# Side-chain swaps in a minibinder for a viral histone-like protein

The starting design was a 65-residue minibinder that laid two helices against a viral histone-like protein from Bacteroidaceae. All structures and binding effects described here were computed rather than measured.

Target sequence, possibly one domain of the protein: MAILFDWYEDPKPSNKQQGENGNTLHPRIKYNGSTGTDVLRRRIQERCSLTETDVTAVLDALSHIMGQELAEGRQVHLDGIGYFHPCLTTTEPVTVDTKRKVTKVKLKAIQFRADQTLKNEFGVLKVKNLKGGLDFTQLTNEEIDLQLTKYFRTHPFMRRHDFQYLCGMTRSTAMRHIRRLRDEGKLKNMGGAMQPIYVPGSGYYGNNKEVSVKTE

Starting binder: SEEERFREFLRMYLRTARRLFEYMLERFLQANPGASEEQLEAFLREYMQWARSLYRKFKEDFFSQ

Here is the predicted structure of the unmutated complex.
Amino acid sequence: MAILFDWYEDPKPSNKQQGENGNTLHPRIKYNGSTGTDVLRRRIQERCSLTETDVTAVLDALSHIMGQELAEGRQVHLDGIGYFHPCLTTTEPVTVDTKRKVTKVKLKAIQFRADQTLKNEFGVLKVKNLKGGLDFTQLTNEEIDLQLTKYFRTHPFMRRHDFQYLCGMTRSTAMRHIRRLRDEGKLKNMGGAMQPIYVPGSGYYGNNKEVSVKTE
Amino acid sequence: SEEERFREFLRMYLRTARRLFEYMLERFLQANPGASEEQLEAFLREYMQWARSLYRKFKEDFFSQ
């Protein structure tokens, strides 16, 4: 019933200051599969008197005719679906002095712009965050300790991305807390700087501190 | 080259996996003094599951950069 998505962090622009909550975010769709032509033909047959063979013939003819119209430099409008139009580009930079300029033009793409009718099939847009990306929360240090204690009961190690998702943080906020937790001795890094792997420090998050009793 | 990059990835993974093994083994032995052979075998199976998970995650991170 909803379009599934995850939040992803935008790249940091060089001239943009990081706010308290970090960089801006963008949603990415997690597609719920795909629908092929064989399924569409069957469903069209169910809604009308045409057979799957009739639908195949129509789609094949439409593909060829639309291609011919676009190749003649015409736009194609399918009522209820949208507009198709060709786009041109150059194979190399072209100036007024460039020789044989026409030979440097190529088809870039066939662009599509949906009709409002097609967009209206979405109705009221319903989305669901899968939490495979970022989902911001504001946790106290005590709440973070609780989350880490729960996490390490079932996991022997944690990546930075795992910590970000567990606590709902941007990368920069997560790095700040991880630095604090390492300075406090609560986390240790078992990996390299480029691929850190964190484990509980002695006496924290279920890693019981071993106490040696000295004799003599 | 592509082979050199893959070998670099393997070195980094194996170094981290060894350190993880040593850490997990130390904790296992502390929690199970006098561990039986059956307990040790169960620990090794558990470690291998986590080592495979670590490999997949390391590979994703290393080659997505």

The site consisted mostly of target loops. On binder helix 1, Thr16, Leu20, Tyr23 and Met24 covered a largely nonpolar surface including the target's Pro156, Phe157, Met190, Ile197 and Val199. From helix 2, Trp50, Leu54 and Phe58 met the same surface, while Asp61 formed a salt bridge with target Arg159.

## Trial 1: L54R

My read on L54R was a large predicted loss in affinity. Binder Leu54 had rested against the target's Phe157 and Ile197, and with arginine the binder could not be placed reliably. Burying a charge between these hydrophobic residues was probably too costly. The starting design remained the baseline.

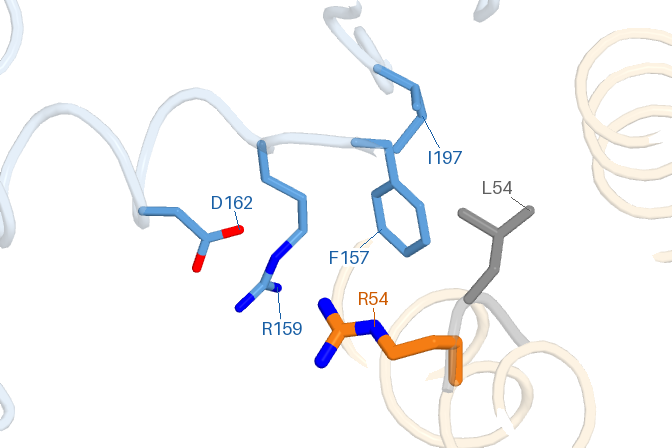
L54R is laid onto the earlier pose near target Phe157, Arg159, Asp162 and Ile197, with the old side chain gray, the new one orange and target residues blue. Throughout, dashed lines are the polar contacts of just the one model drawn; the discussion ignores those that don't recur across predictions.

## Trial 2: L20F/L54Q

It seemed that L20F/L54Q left predicted affinity far lower, and the pair was dropped. Both binder leucines had touched target Phe157, and the variant had no dependable bound arrangement. Phenylalanine may have crowded the patch, or glutamine may have been too polar for it; their effects could not be separated.

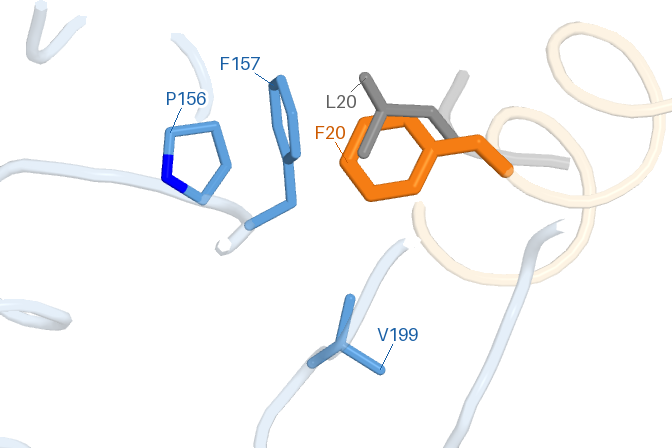
L20F is shown with target Pro156, Phe157 and Val199.

## Trial 3: E60Q

In this binder, E60Q did not appreciably alter computed binding. Glu60 on binder helix 2 had only grazed target Arg159, and glutamine made no lasting contact, so the charge apparently contributed little. The baseline stood.

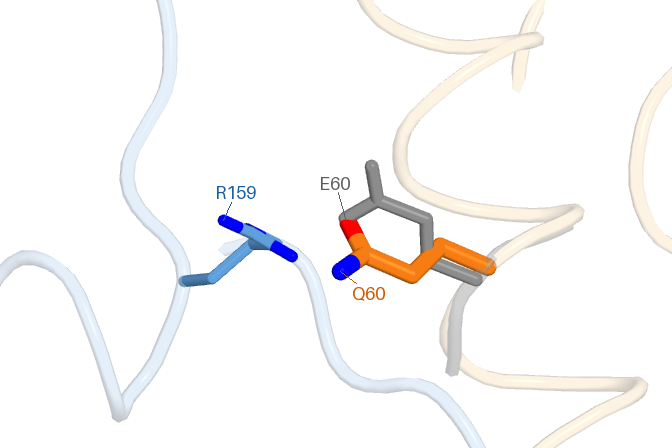
E60Q is shown with target Arg159.

## Trial 4: M24V

M24V was expected to come out far behind the baseline if tested, and was not kept. Both side chains reached target Pro156 from helix 1, so the contacts alone did not explain the drop. Valine is shorter and branches near the backbone, which may have loosened the fit or strained the helix.

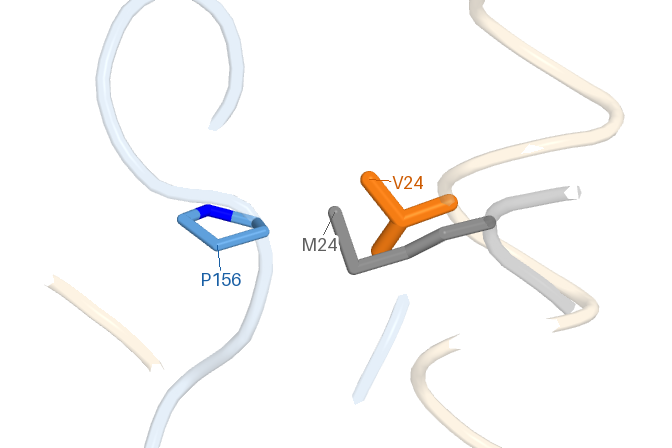
M24V is shown with target Pro156.

## Trial 5: K57Y/F58M

K57Y/F58M was predicted to be roughly binding-neutral, leaving the baseline unchanged. Binder Tyr57 removed a positive charge near target Arg159 and touched both that residue and Ile197. Binder Met58 lacked phenylalanine's contact with target Ile197 but stayed against Gln195, hydrogen-bonding to it through its own backbone. The swaps could have been individually neutral or have cancelled out.

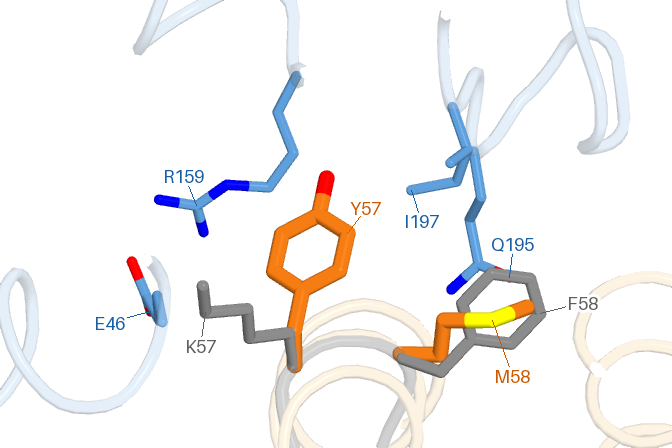
K57Y/F58M is shown near target Arg159, Gln195 and Ile197, with the old binder laid onto the new pose.

## Trial 6: R19P/R27K

I read R19P/R27K as a large loss in modelled affinity, and it was set aside. Binder Arg19 had lain against target Met190 and hydrogen-bonded to its backbone, whereas proline hardly reached it. Binder Lys27 kept the bond to target Asn207 but lost the one to the Gly206 backbone. Proline may also have distorted helix 1, though neither swap was tried alone.

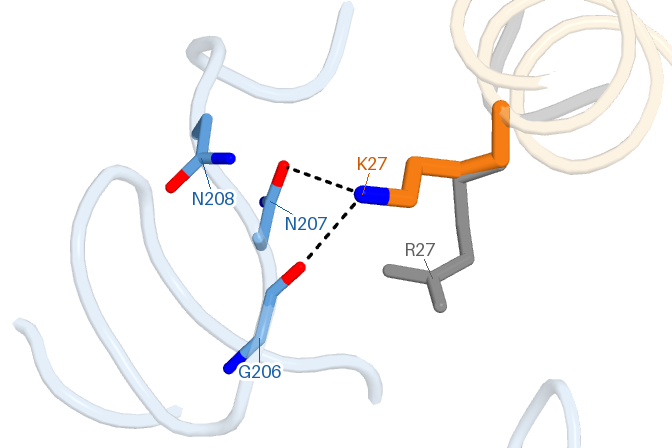
R27K is shown near target Gly206, Asn207 and Asn208, with the old binder laid onto the new pose.

## Trial 7: M12L/F58R

M12L/F58R appeared to leave computed affinity lower, so the baseline held. Binder position 12 only brushed target Gln195 with either residue. Binder Arg58 made hydrogen bonds with Gln195 but gave up the contact with target Ile197. Polar bonds may have been a poor trade for hydrophobic packing, although M12L could have contributed.

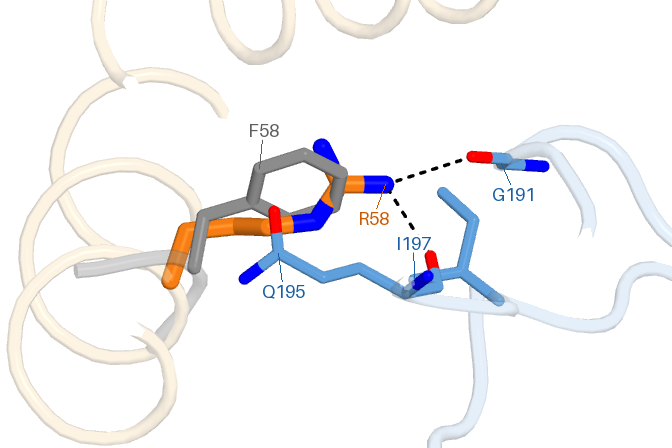
F58R is shown with target Gly191, Gln195 and Ile197.

## Trial 8: W50F

In this binder, W50F sharply reduced predicted binding and was discarded. Binder Trp50 had spanned the target's His155, Pro156 and Phe157, and the smaller ring no longer reached His155. Binder Leu20 also moved off target Phe157 onto Met190 and Ile197. The broad indole probably both covered this loop and helped seat its neighbours.

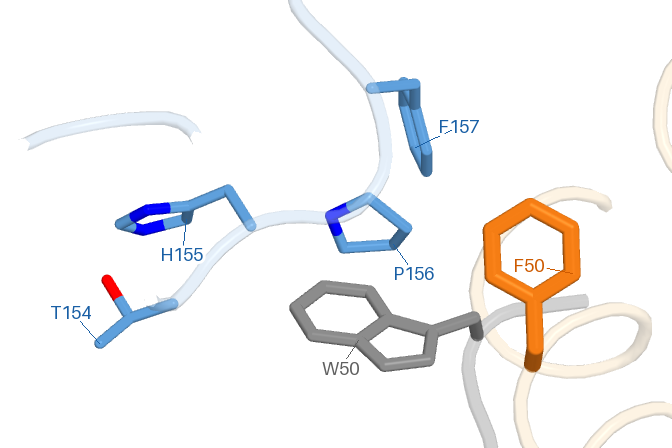
W50F is shown with target Thr154, His155, Pro156 and Phe157.

## Trial 9: F58M

F58M was a large gain for predicted binding and became the baseline. Like phenylalanine, binder Met58 lay against target Gln195 and Ile197, so its contacts did not explain the gain. A flexible, nonpolar chain may have let helix 2 settle better, as binder Lys57 now reached target Phe157. The result suggested that K57Y had offset this benefit in trial 5.

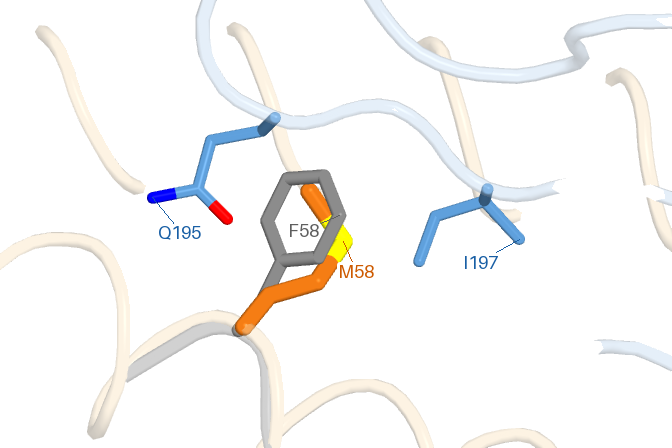
F58M is shown near target Gln195 and Ile197, with the old binder laid onto the new pose.

## Trial 10: Q30I/E60Q

In a test, Q30I/E60Q would be expected to finish about level with the baseline, and it was not adopted. The pose shifted, and binder position 30 exchanged a hydrogen bond with target Glu210 for packing against Lys209. Binder position 60 stayed out of steady contact. The lost bond appeared dispensable.

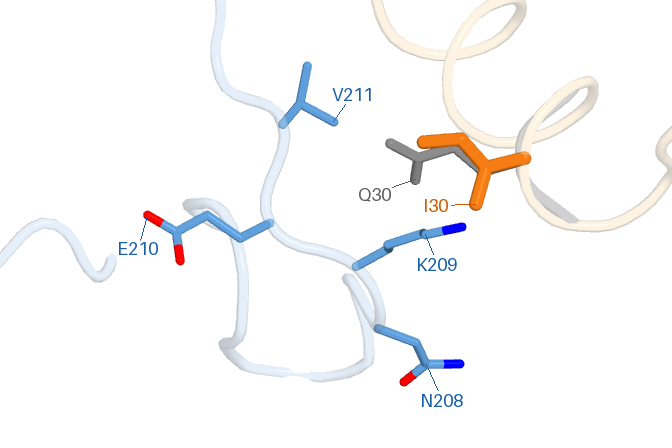
Q30I is shown with target Asn208, Lys209, Glu210 and Val211.

## Trial 11: Y23T/M58L

My reading of Y23T/M58L was a steep fall in predicted affinity, and neither swap was kept. In the baseline, binder Tyr23 lay across target Met190, Val199 and Asn207, hydrogen-bonding to Asn207 and the Pro200 backbone. Threonine scarcely reached Met190, and the binder shifted. Binder Leu58 retained methionine's partners, making the missing ring the likelier, though unproven, cause.

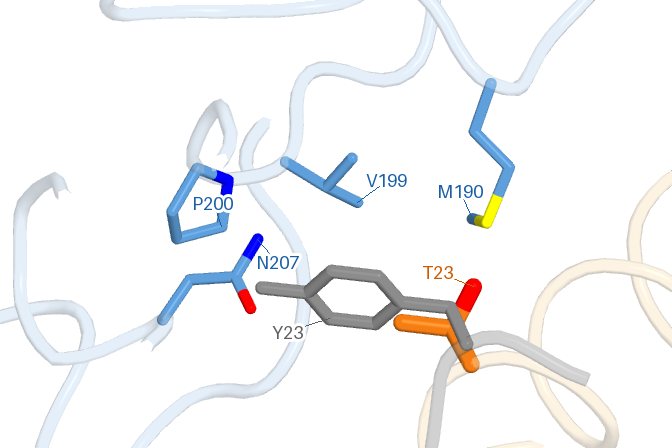
Y23T is shown with target Met190, Val199, Pro200 and Asn207.

## Trial 12: M24S/L54K

M24S/L54K seemed to leave modelled affinity far lower and went no further. Binder Met24 had covered target Pro156, and binder Leu54 had covered Phe157 and Ile197. With serine and lysine, no trustworthy complex emerged. This echoed the earlier polar swaps at position 54, although serine may have added its own cost.

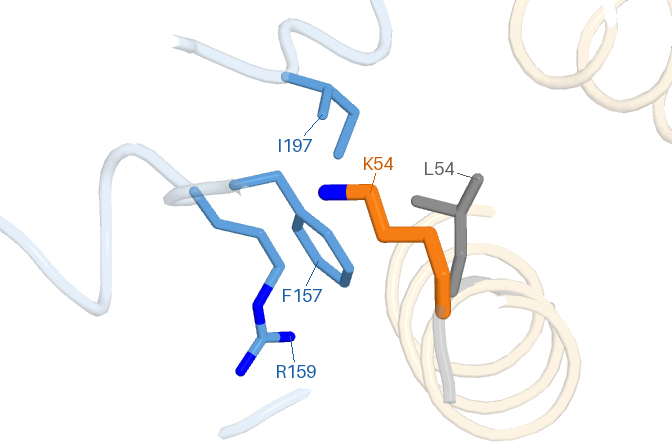
L54K is laid onto the earlier pose near target Phe157, Arg159 and Ile197.

## Trial 13: K59M/S64P

In this binder, K59M/S64P made no real difference to predicted binding, so the baseline stayed. Neither helix 2 position held a steady target contact before or after. Proline was probably tolerated because it sat at the end of the chain, with little helix left to disrupt.

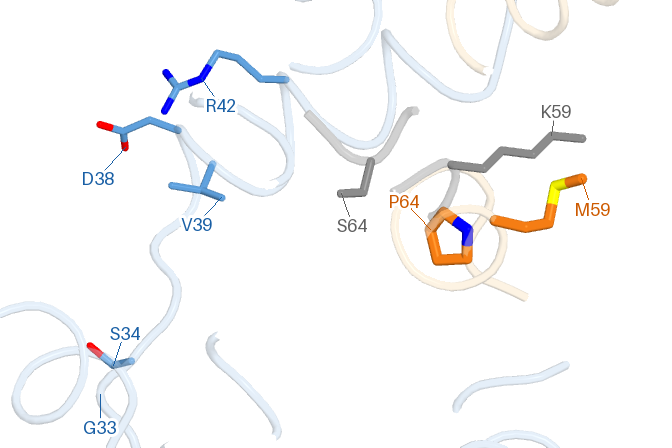
K59M/S64P is shown with target Gly33, Ser34, Asp38, Val39 and Arg42.

## Trial 14: Y23H/E41R

Y23H/E41R was predicted to come out ahead if tested, and it joined F58M in the baseline. Binder His23 lost tyrosine's hydrogen bonds but sat against target Val199 and Pro200 in a shifted pose, where binder Arg27 also met Pro200. A compact ring may have suited this surface. Binder position 41 had no steady target contact with either residue, but its charge reversal could have acted indirectly, so the credit belonged to the pair.

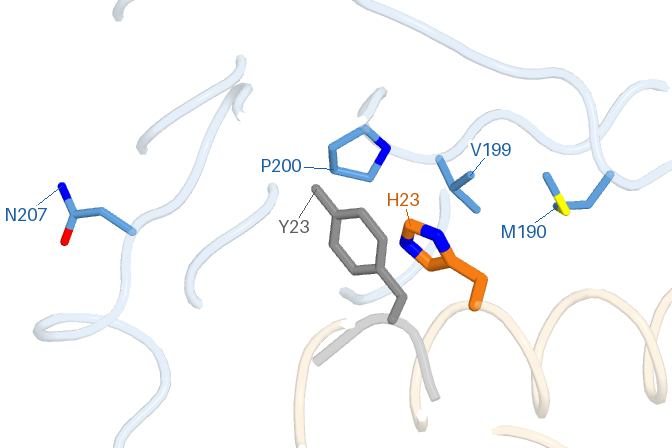
Y23H is shown with target Met190, Val199, Pro200 and Asn207.

## Trial 15: T16M

T16M was a large loss for computed binding and was not carried forward. Binder Met16 touched the same target residues as threonine: Met190, Gly191 and Ile197. However, the pose moved, with binder His23 and Arg27 leaving target Pro200 and binder Leu54 leaving Ile197. The longer side chain probably acted as a wedge where helix 1 ran close to the target.

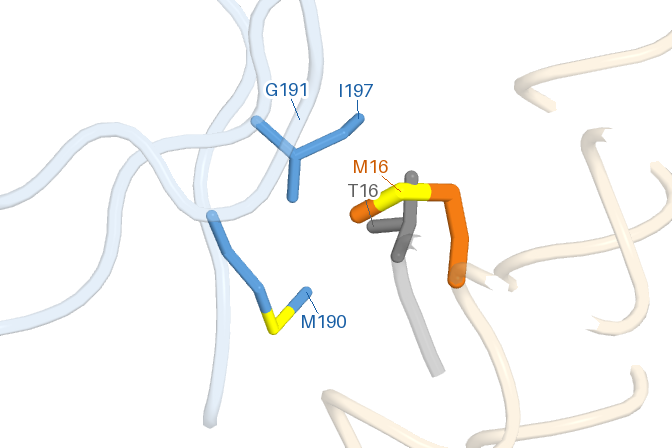
T16M is shown with target Met190, Gly191 and Ile197.

## Trial 16: Q30R

My read on Q30R was no real change in predicted affinity, and the baseline was retained. Binder Gln30 had no stable contact in this baseline, while arginine hydrogen-bonded to target Asn207 and the Asn208 backbone. Binder His23 and Arg27 lost touch with target Pro200, which may have cancelled any benefit.

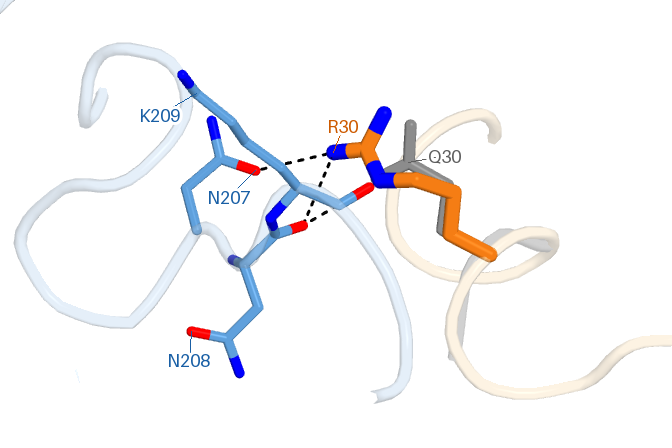
Q30R is shown near target Asn207, Asn208 and Lys209, with the old binder laid onto the new pose.

## The resulting design: Y23H/E41R/F58M

The best design carried Y23H/E41R/F58M. It had a confidently modelled interface and was predicted to bind far better than the start.

Final binder: SEEERFREFLRMYLRTARRLFEHMLERFLQANPGASEEQLRAFLREYMQWARSLYRKMKEDFFSQ

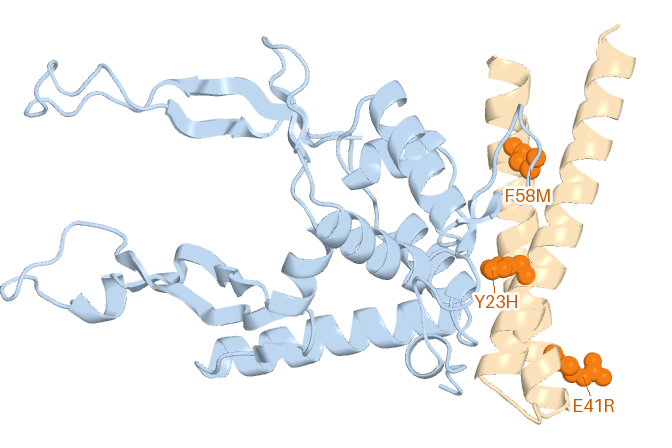
The whole final complex is shown with the target pale blue, the binder pale orange and the Y23H/E41R/F58M side chains as orange spheres.

## What this target wants from a binder

The predictions favored hydrophobic cover for the target's Pro156, Phe157 and Ile197. The binder supplied it with a broad tryptophan at 50, methionine at 24 and leucines at 54 and 20, though Leu20 was never varied alone. They also favored a small residue at binder position 16, flexible methionine over phenylalanine at 58 and, less certainly, a ring at 23 facing target Val199 and Pro200, with histidine doing best in the company of binder Arg41.

Around this core, binder Arg19 bonded to the target backbone at Asn189 and Met190, and binder Lys57 and Asp61 met target Arg159, though none was swapped singly. Binder positions 30, 59, 60 and 64 tolerated the changes tried. The predictions argued against polar or charged residues at 54, smaller side chains at 24 or 50 and extra bulk at 16. Paired swaps also cast doubt on proline at 19, threonine at 23, tyrosine at 57 and arginine at 58.